# Antibody Fv variants against the Ras-associating domain of ARAP2

The target was the Ras-associating domain of human Arf-GAP with Rho-GAP domain, ANK repeat and PH domain-containing protein 2 (ARAP2): GDLLIEVYVERKEPDCSIIIRISPVMEAEELTNDILAIKNIIPTKGDIWATFEVIENEELERPLHYKENVLEQVLRWSSLAEPGSAYLVVKRFLT

The starting antibody Fv was: VH: EVTLKESGPALVKPTQTLTLTCTFSGFSPSDNTIRDGWIRQPPGKALEWLANILVSDFKVYNPSLKNRLTISKDTSKNQVVLTMTNMDPVDTATYYCARLDISERFVWGQGTMVTVSS VL: DIQMTQSPSSLSASVGDRVTITCLASEDIYNLLAWYQQKPGKAPKLLIYAADKLASGVPSRFSGSGSGTDYTLTISSLQPEDFATYYCQQYSYPRTTFGGGTKVEIK

The Fv sat across the target's strands, where L4 and I19 offered a hydrophobic surface. Heavy I34 touched both, heavy L100 met L4, and light L32 met I19. Main-chain hydrogen bonds joined heavy I102 to target L4 and light S92 to target I19, while salt bridges linked heavy E104 to target R21 and light R95 to target D15.

Binder residues are labelled heavy or light, all others belong to the target, and numbering is sequential along each chain. All structures and binding outcomes here were computed, not measured.

1. With heavy L54M, heavy V55F and light S92H in place, predicted binding rose. In CDR-H2, heavy L54 and V55 had only grazed the target, whereas the methionine lay against target E6 and the phenylalanine reached P83. In CDR-L3, light H92 kept the main-chain bond to target I19, added a hydrogen bond to that residue's backbone and leaned on I18. Heavy I34 also gained target I5 and light Y91 gained L4, although light Y30 lost I18 and I19. The larger side chains probably filled the interface better, but this trial alone could not divide the credit. All three edits passed into the parent sequence, the best design so far.

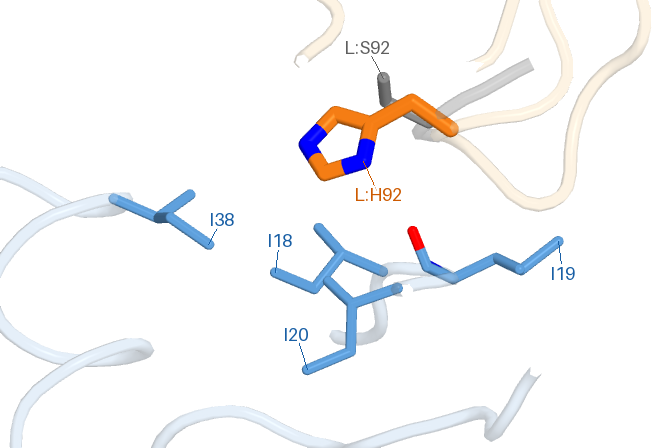
Light S92H is shown with the old side chain gray, the new one orange, and target I18, I19, I20 and I38 blue. Dashes in these pictures mark polar contacts in a single prediction; the description keeps to bonds found in a majority of the models.

2. With light H92I, the Fv was predicted to bind just like the parent sequence. Isoleucine preserved the packing against target I18 and the main-chain bond to I19, but its side chain could not make histidine's extra hydrogen bond. That loss, along with some CDR-H2 contacts to target E6 and P83, carried no evident cost in this background. Histidine was retained.

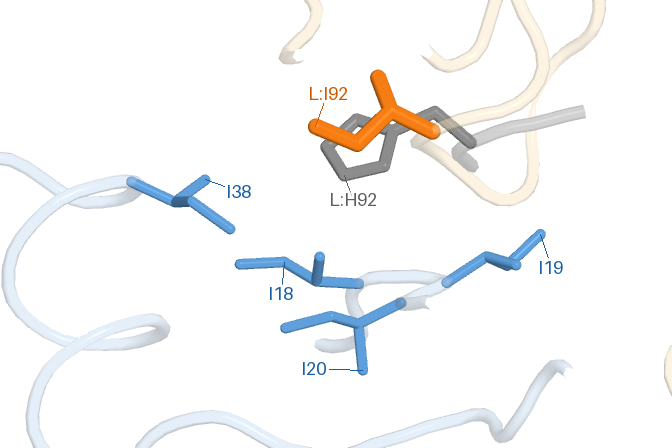
Light H92I is shown beside target I18, I19, I20 and I38.

3. The light A50E variant's predicted affinity sank below that of the parent sequence. The CDR-L2 alanine had scarcely reached target R21. Glutamate formed a salt bridge with it, but also came close to the like-charged target D2, and heavy E104 lost its own bridge to R21. The edit seems to have traded one ion pair for another while adding repulsion, and it was dropped.

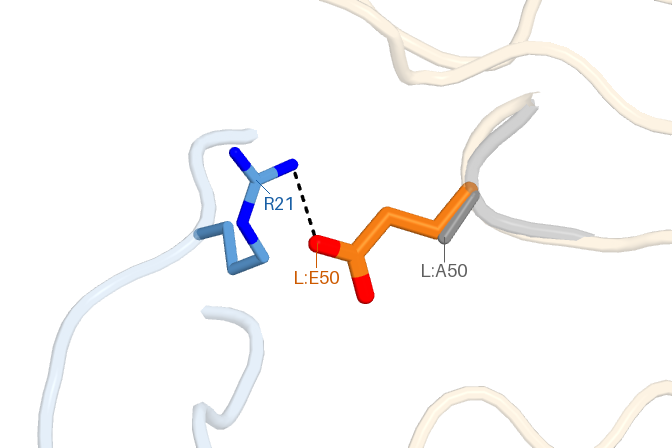
Light A50E is shown with target R21.

4. With heavy V60R, the modelled Fv appeared to bind just as tightly. The CDR-H2 valine had merely brushed target D15. Arginine formed a salt bridge with target E6 and hydrogen bonds to S17 and the backbone of P14, while light Y91 lost contact with L4. The cost of desolvating and ordering a long, charged side chain may have cancelled the gains. The parent sequence kept valine.

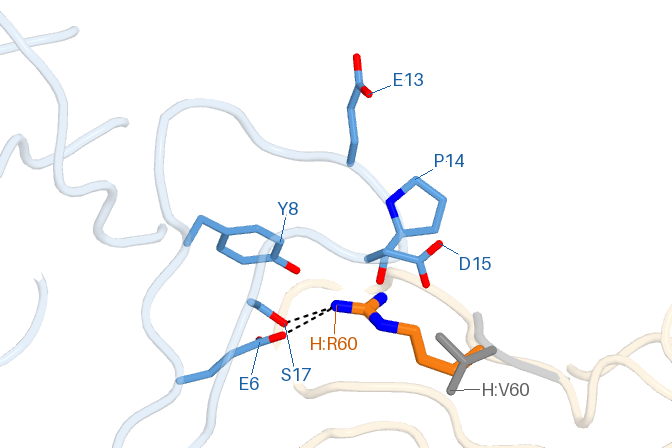
Heavy V60R is shown among target E6, Y8, E13, P14, D15 and S17.

5. With light H92S in place, predicted binding fell. Restoring the starting serine preserved the main-chain bond to target I19 but removed this position's packing on I18 and its additional hydrogen bond. Light Y30 regained target I18, evidently without compensating. This reversal isolated one edit from trial 1 and showed that the histidine contributed. Since isoleucine had held level in the same background, covering I18 was the likelier reason. Histidine stayed.

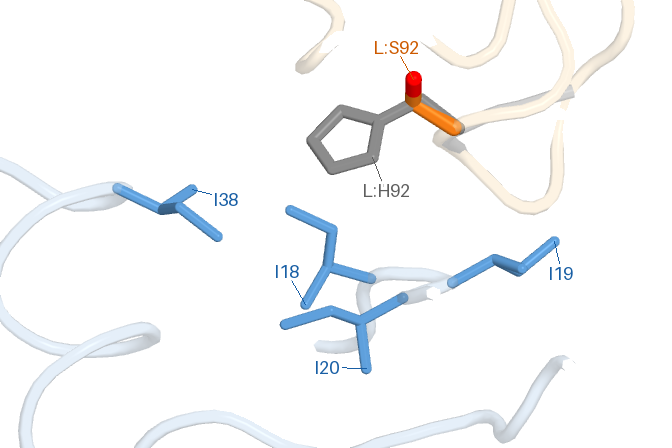
Light H92S is shown beside target I18, I19, I20 and I38.

6. Carrying heavy F55R, D101F and I102A together, the Fv was predicted to bind much like the parent sequence. Heavy R55 replaced ring packing on target P83 with packing on W77 and hydrogen bonds to the backbones of P83 and A86. In CDR-H3, heavy F101 was as marginal to target L4 as the aspartate had been. Heavy A102 still touched target L3 and paired with the backbone of L4, an interaction that needs no large side chain. These positions looked tolerant, though opposing effects could have cancelled, and none of the edits was kept.

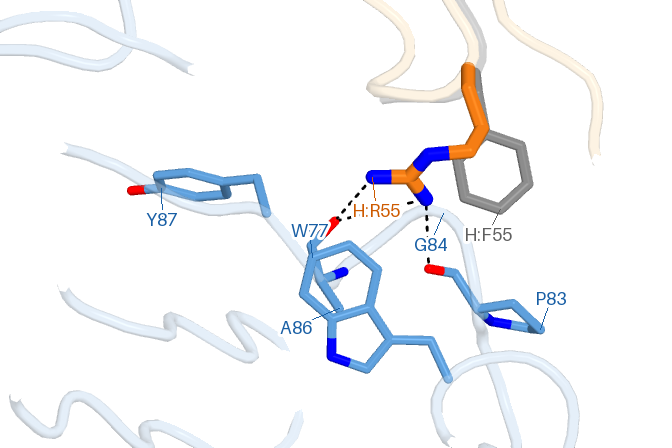
Heavy F55R is shown with target W77, P83, G84, A86 and Y87.

7. The heavy I34Y variant's computed affinity dropped below that of the parent sequence. This CDR-H1 isoleucine had nestled against target L4, I5 and I19, whereas tyrosine found no stable contact. Its long, rigid ring probably could not fit a space suited to a compact aliphatic group. New hydrogen bonds from heavy N32 to the backbones of target P83 and G84 did not make up the difference, so isoleucine remained.

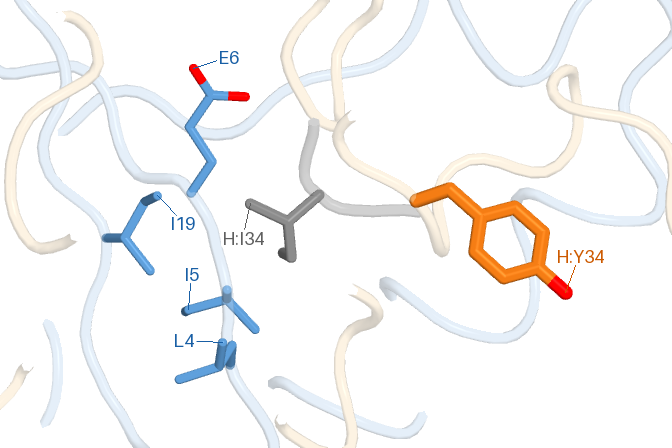
Heavy I34Y is shown with target L4, I5, E6 and I19.

8. With heavy N32L, the modelled Fv appeared to bind slightly more tightly. The CDR-H1 asparagine had made no persistent contact in the parent sequence, but leucine settled against target V74, L75 and S78. Heavy S56 also gained a backbone hydrogen bond with target K12. A nonpolar side chain plausibly suited this largely hydrophobic helical patch beside the strands. The edit joined the parent sequence.

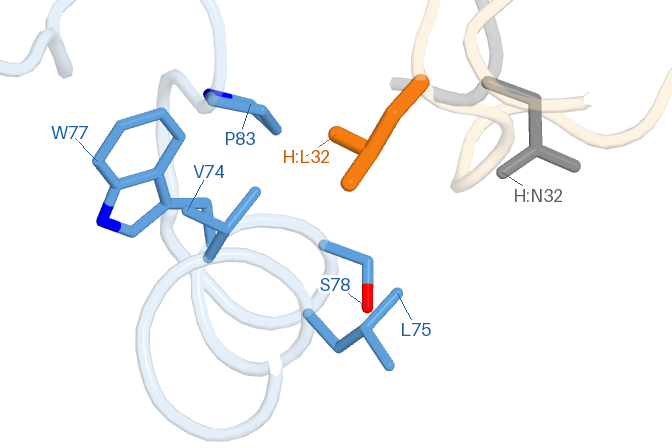
Heavy N32L is shown with target V74, L75, W77, S78 and P83.

9. With light H92I placed in this updated parent sequence, predicted binding fell. The local change matched trial 2: packing on target I18 and the main-chain bond to I19 survived, while the extra hydrogen bond went. This time heavy L32 also came away from target V74, L75 and S78. That may account for the different outcome, although the contacts did not explain how the effect crossed between chains. Histidine was again retained.

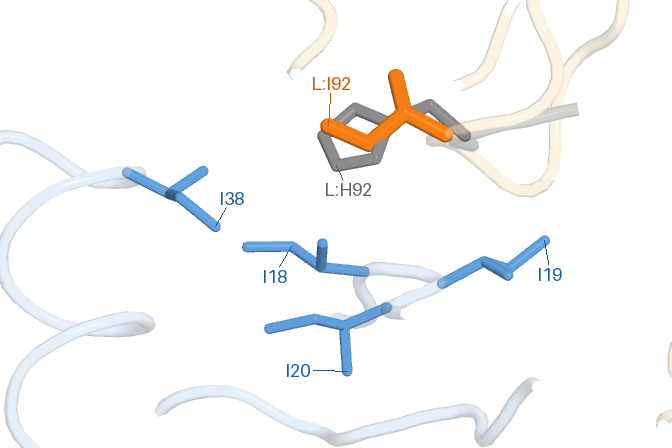
Light H92I is shown near target I18, I19, I20 and I38.

10. With heavy D101Y, light Y30Q and light N31Q, the Fv was expected to bind about as well as the parent sequence. Heavy position 101 still only skimmed target L4, as light position 31 did R21. Light Q30, in CDR-L1, rested on target I38 as tyrosine had, suggesting that this contact did not require a ring. CDR-H2 exchanged some contacts as well, and the edits were not carried forward.

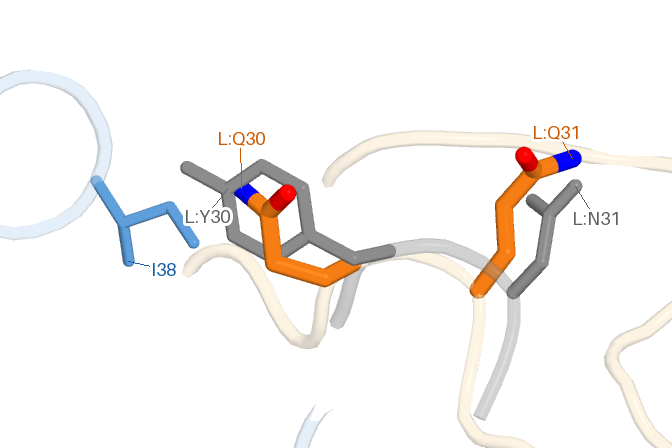
Light Y30Q and light N31Q are shown with target I38.

11. The heavy F55V variant's predicted affinity stayed level with that of the parent sequence. Phenylalanine had covered target P83 and G84, while the restored valine hardly reached E6 and G84. The ring therefore seemed dispensable here, although it stayed in the parent sequence. Heavy L32 also lost target V74 and L75 without an evident penalty, which argued for caution in blaming trial 9 on that patch alone.

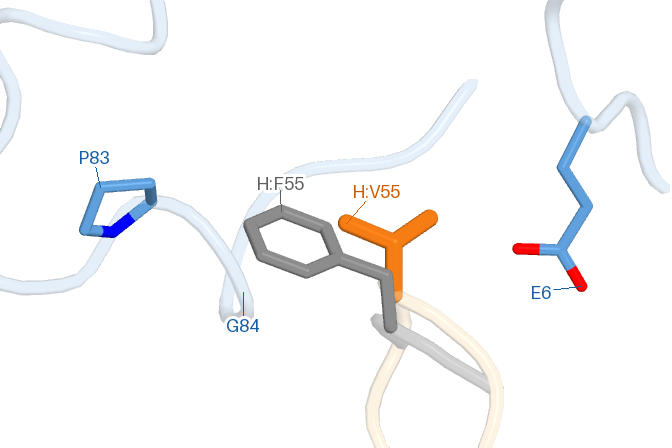
Heavy F55V is shown with target E6, P83 and G84.

12. With light Y91F, the modelled Fv appeared to bind less tightly. The edit removed only a hydroxyl from CDR-L3, and either ring lay against target L4. Heavy S56 lost its hydrogen bond to target E6 and its packing on Y8, but each had been lost separately in trials that held level. The contacts thus gave no clear explanation, though the hydroxyl may have helped organize the binder's own loops. Tyrosine was kept.

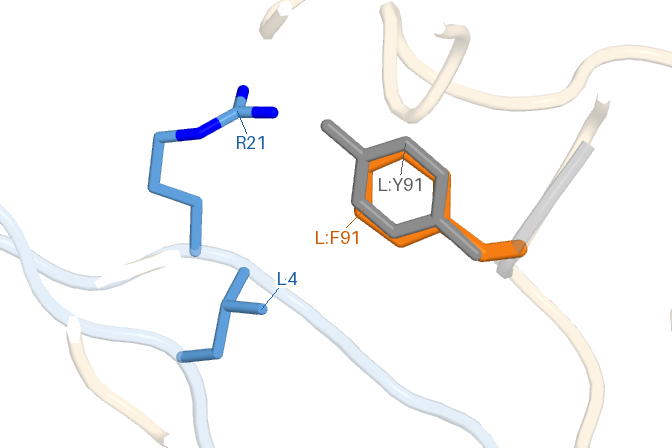
Light Y91F is shown with target L4 and R21.

13. With heavy F58N in place, predicted binding rose slightly. The CDR-H2 phenylalanine had spread over target Y8 and the loop residues K12, E13 and P14. Asparagine gave up the loop, stayed against Y8 and hydrogen-bonded to it. A polar amide may have suited this charged neighbourhood better than a hydrophobic ring, despite covering less of it. The edit entered the parent sequence.

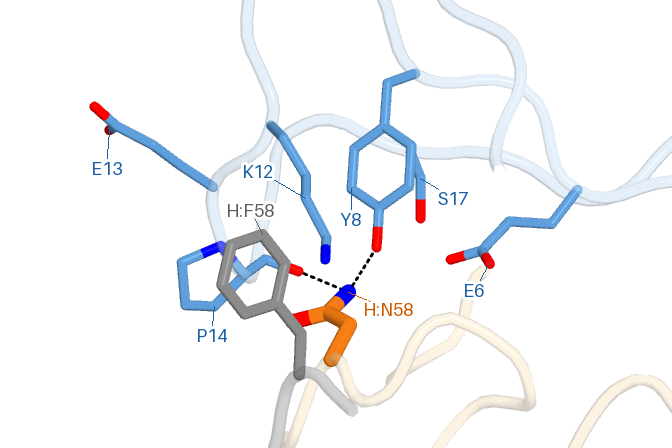
Heavy F58N is shown among target E6, Y8, K12, E13, P14 and S17.

14. With heavy N58Q, the Fv was predicted to bind just like the parent sequence. The longer amide lost the hydrogen bond to target Y8 but still lay against it, and also reached E13 and P14. That bond was apparently replaceable, with either the added packing or the shared polarity making the amides comparable. Asparagine remained.

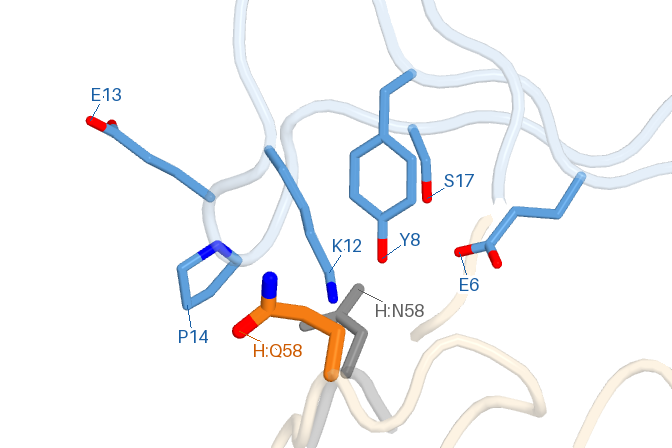
Heavy N58Q is shown among target E6, Y8, K12, E13, P14 and S17.

The best design of the series came from trial 13 and carried heavy N32L, L54M, V55F and F58N with light S92H. It ranked far above the start in predicted binding, and its interface was modelled with confidence.

Its sequence was: VH: EVTLKESGPALVKPTQTLTLTCTFSGFSPSDLTIRDGWIRQPPGKALEWLANIMFSDNKVYNPSLKNRLTISKDTSKNQVVLTMTNMDPVDTATYYCARLDISERFVWGQGTMVTVSS VL: DIQMTQSPSSLSASVGDRVTITCLASEDIYNLLAWYQQKPGKAPKLLIYAADKLASGVPSRFSGSGSGTDYTLTISSLQPEDFATYYCQQYHYPRTTFGGGTKVEIK

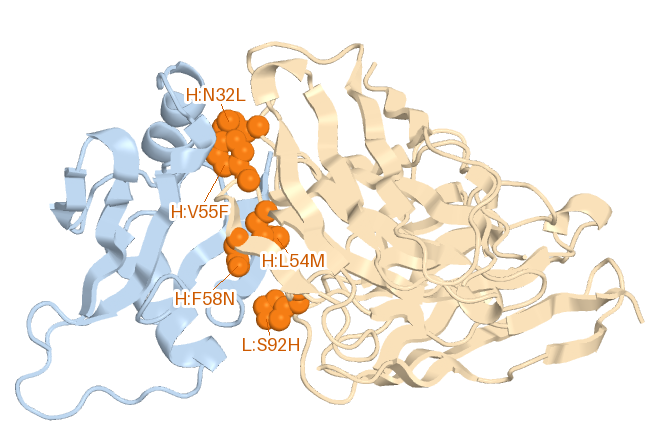
The whole final complex is shown with the target pale blue, the binder pale orange, and side chains that differ from the start as orange spheres.

Overall, the predictions favored a binder that covered target L4, I18 and I19 and paired with the strand backbones through heavy 102 and light 92. They preferred compact isoleucine at heavy 34, tyrosine at light 91, and histidine at light 92, where it both packed and hydrogen-bonded. Heavy L100 and the salt bridges from heavy E104 and light R95 accompanied this core but were never edited. Smaller gains came from leucine at heavy 32, facing the helix, and a polar amide at heavy 58, beside target Y8. Heavy 55, 60 and 101 looked permissive, and extra contacts from heavy 55 or 60 brought no evident benefit. The predictions disfavored a bulky ring at heavy 34, loss of the light Y91 hydroxyl, and an acid at light 50 near target D2. At light 92 they also disfavored serine and, once heavy L32 was present, isoleucine.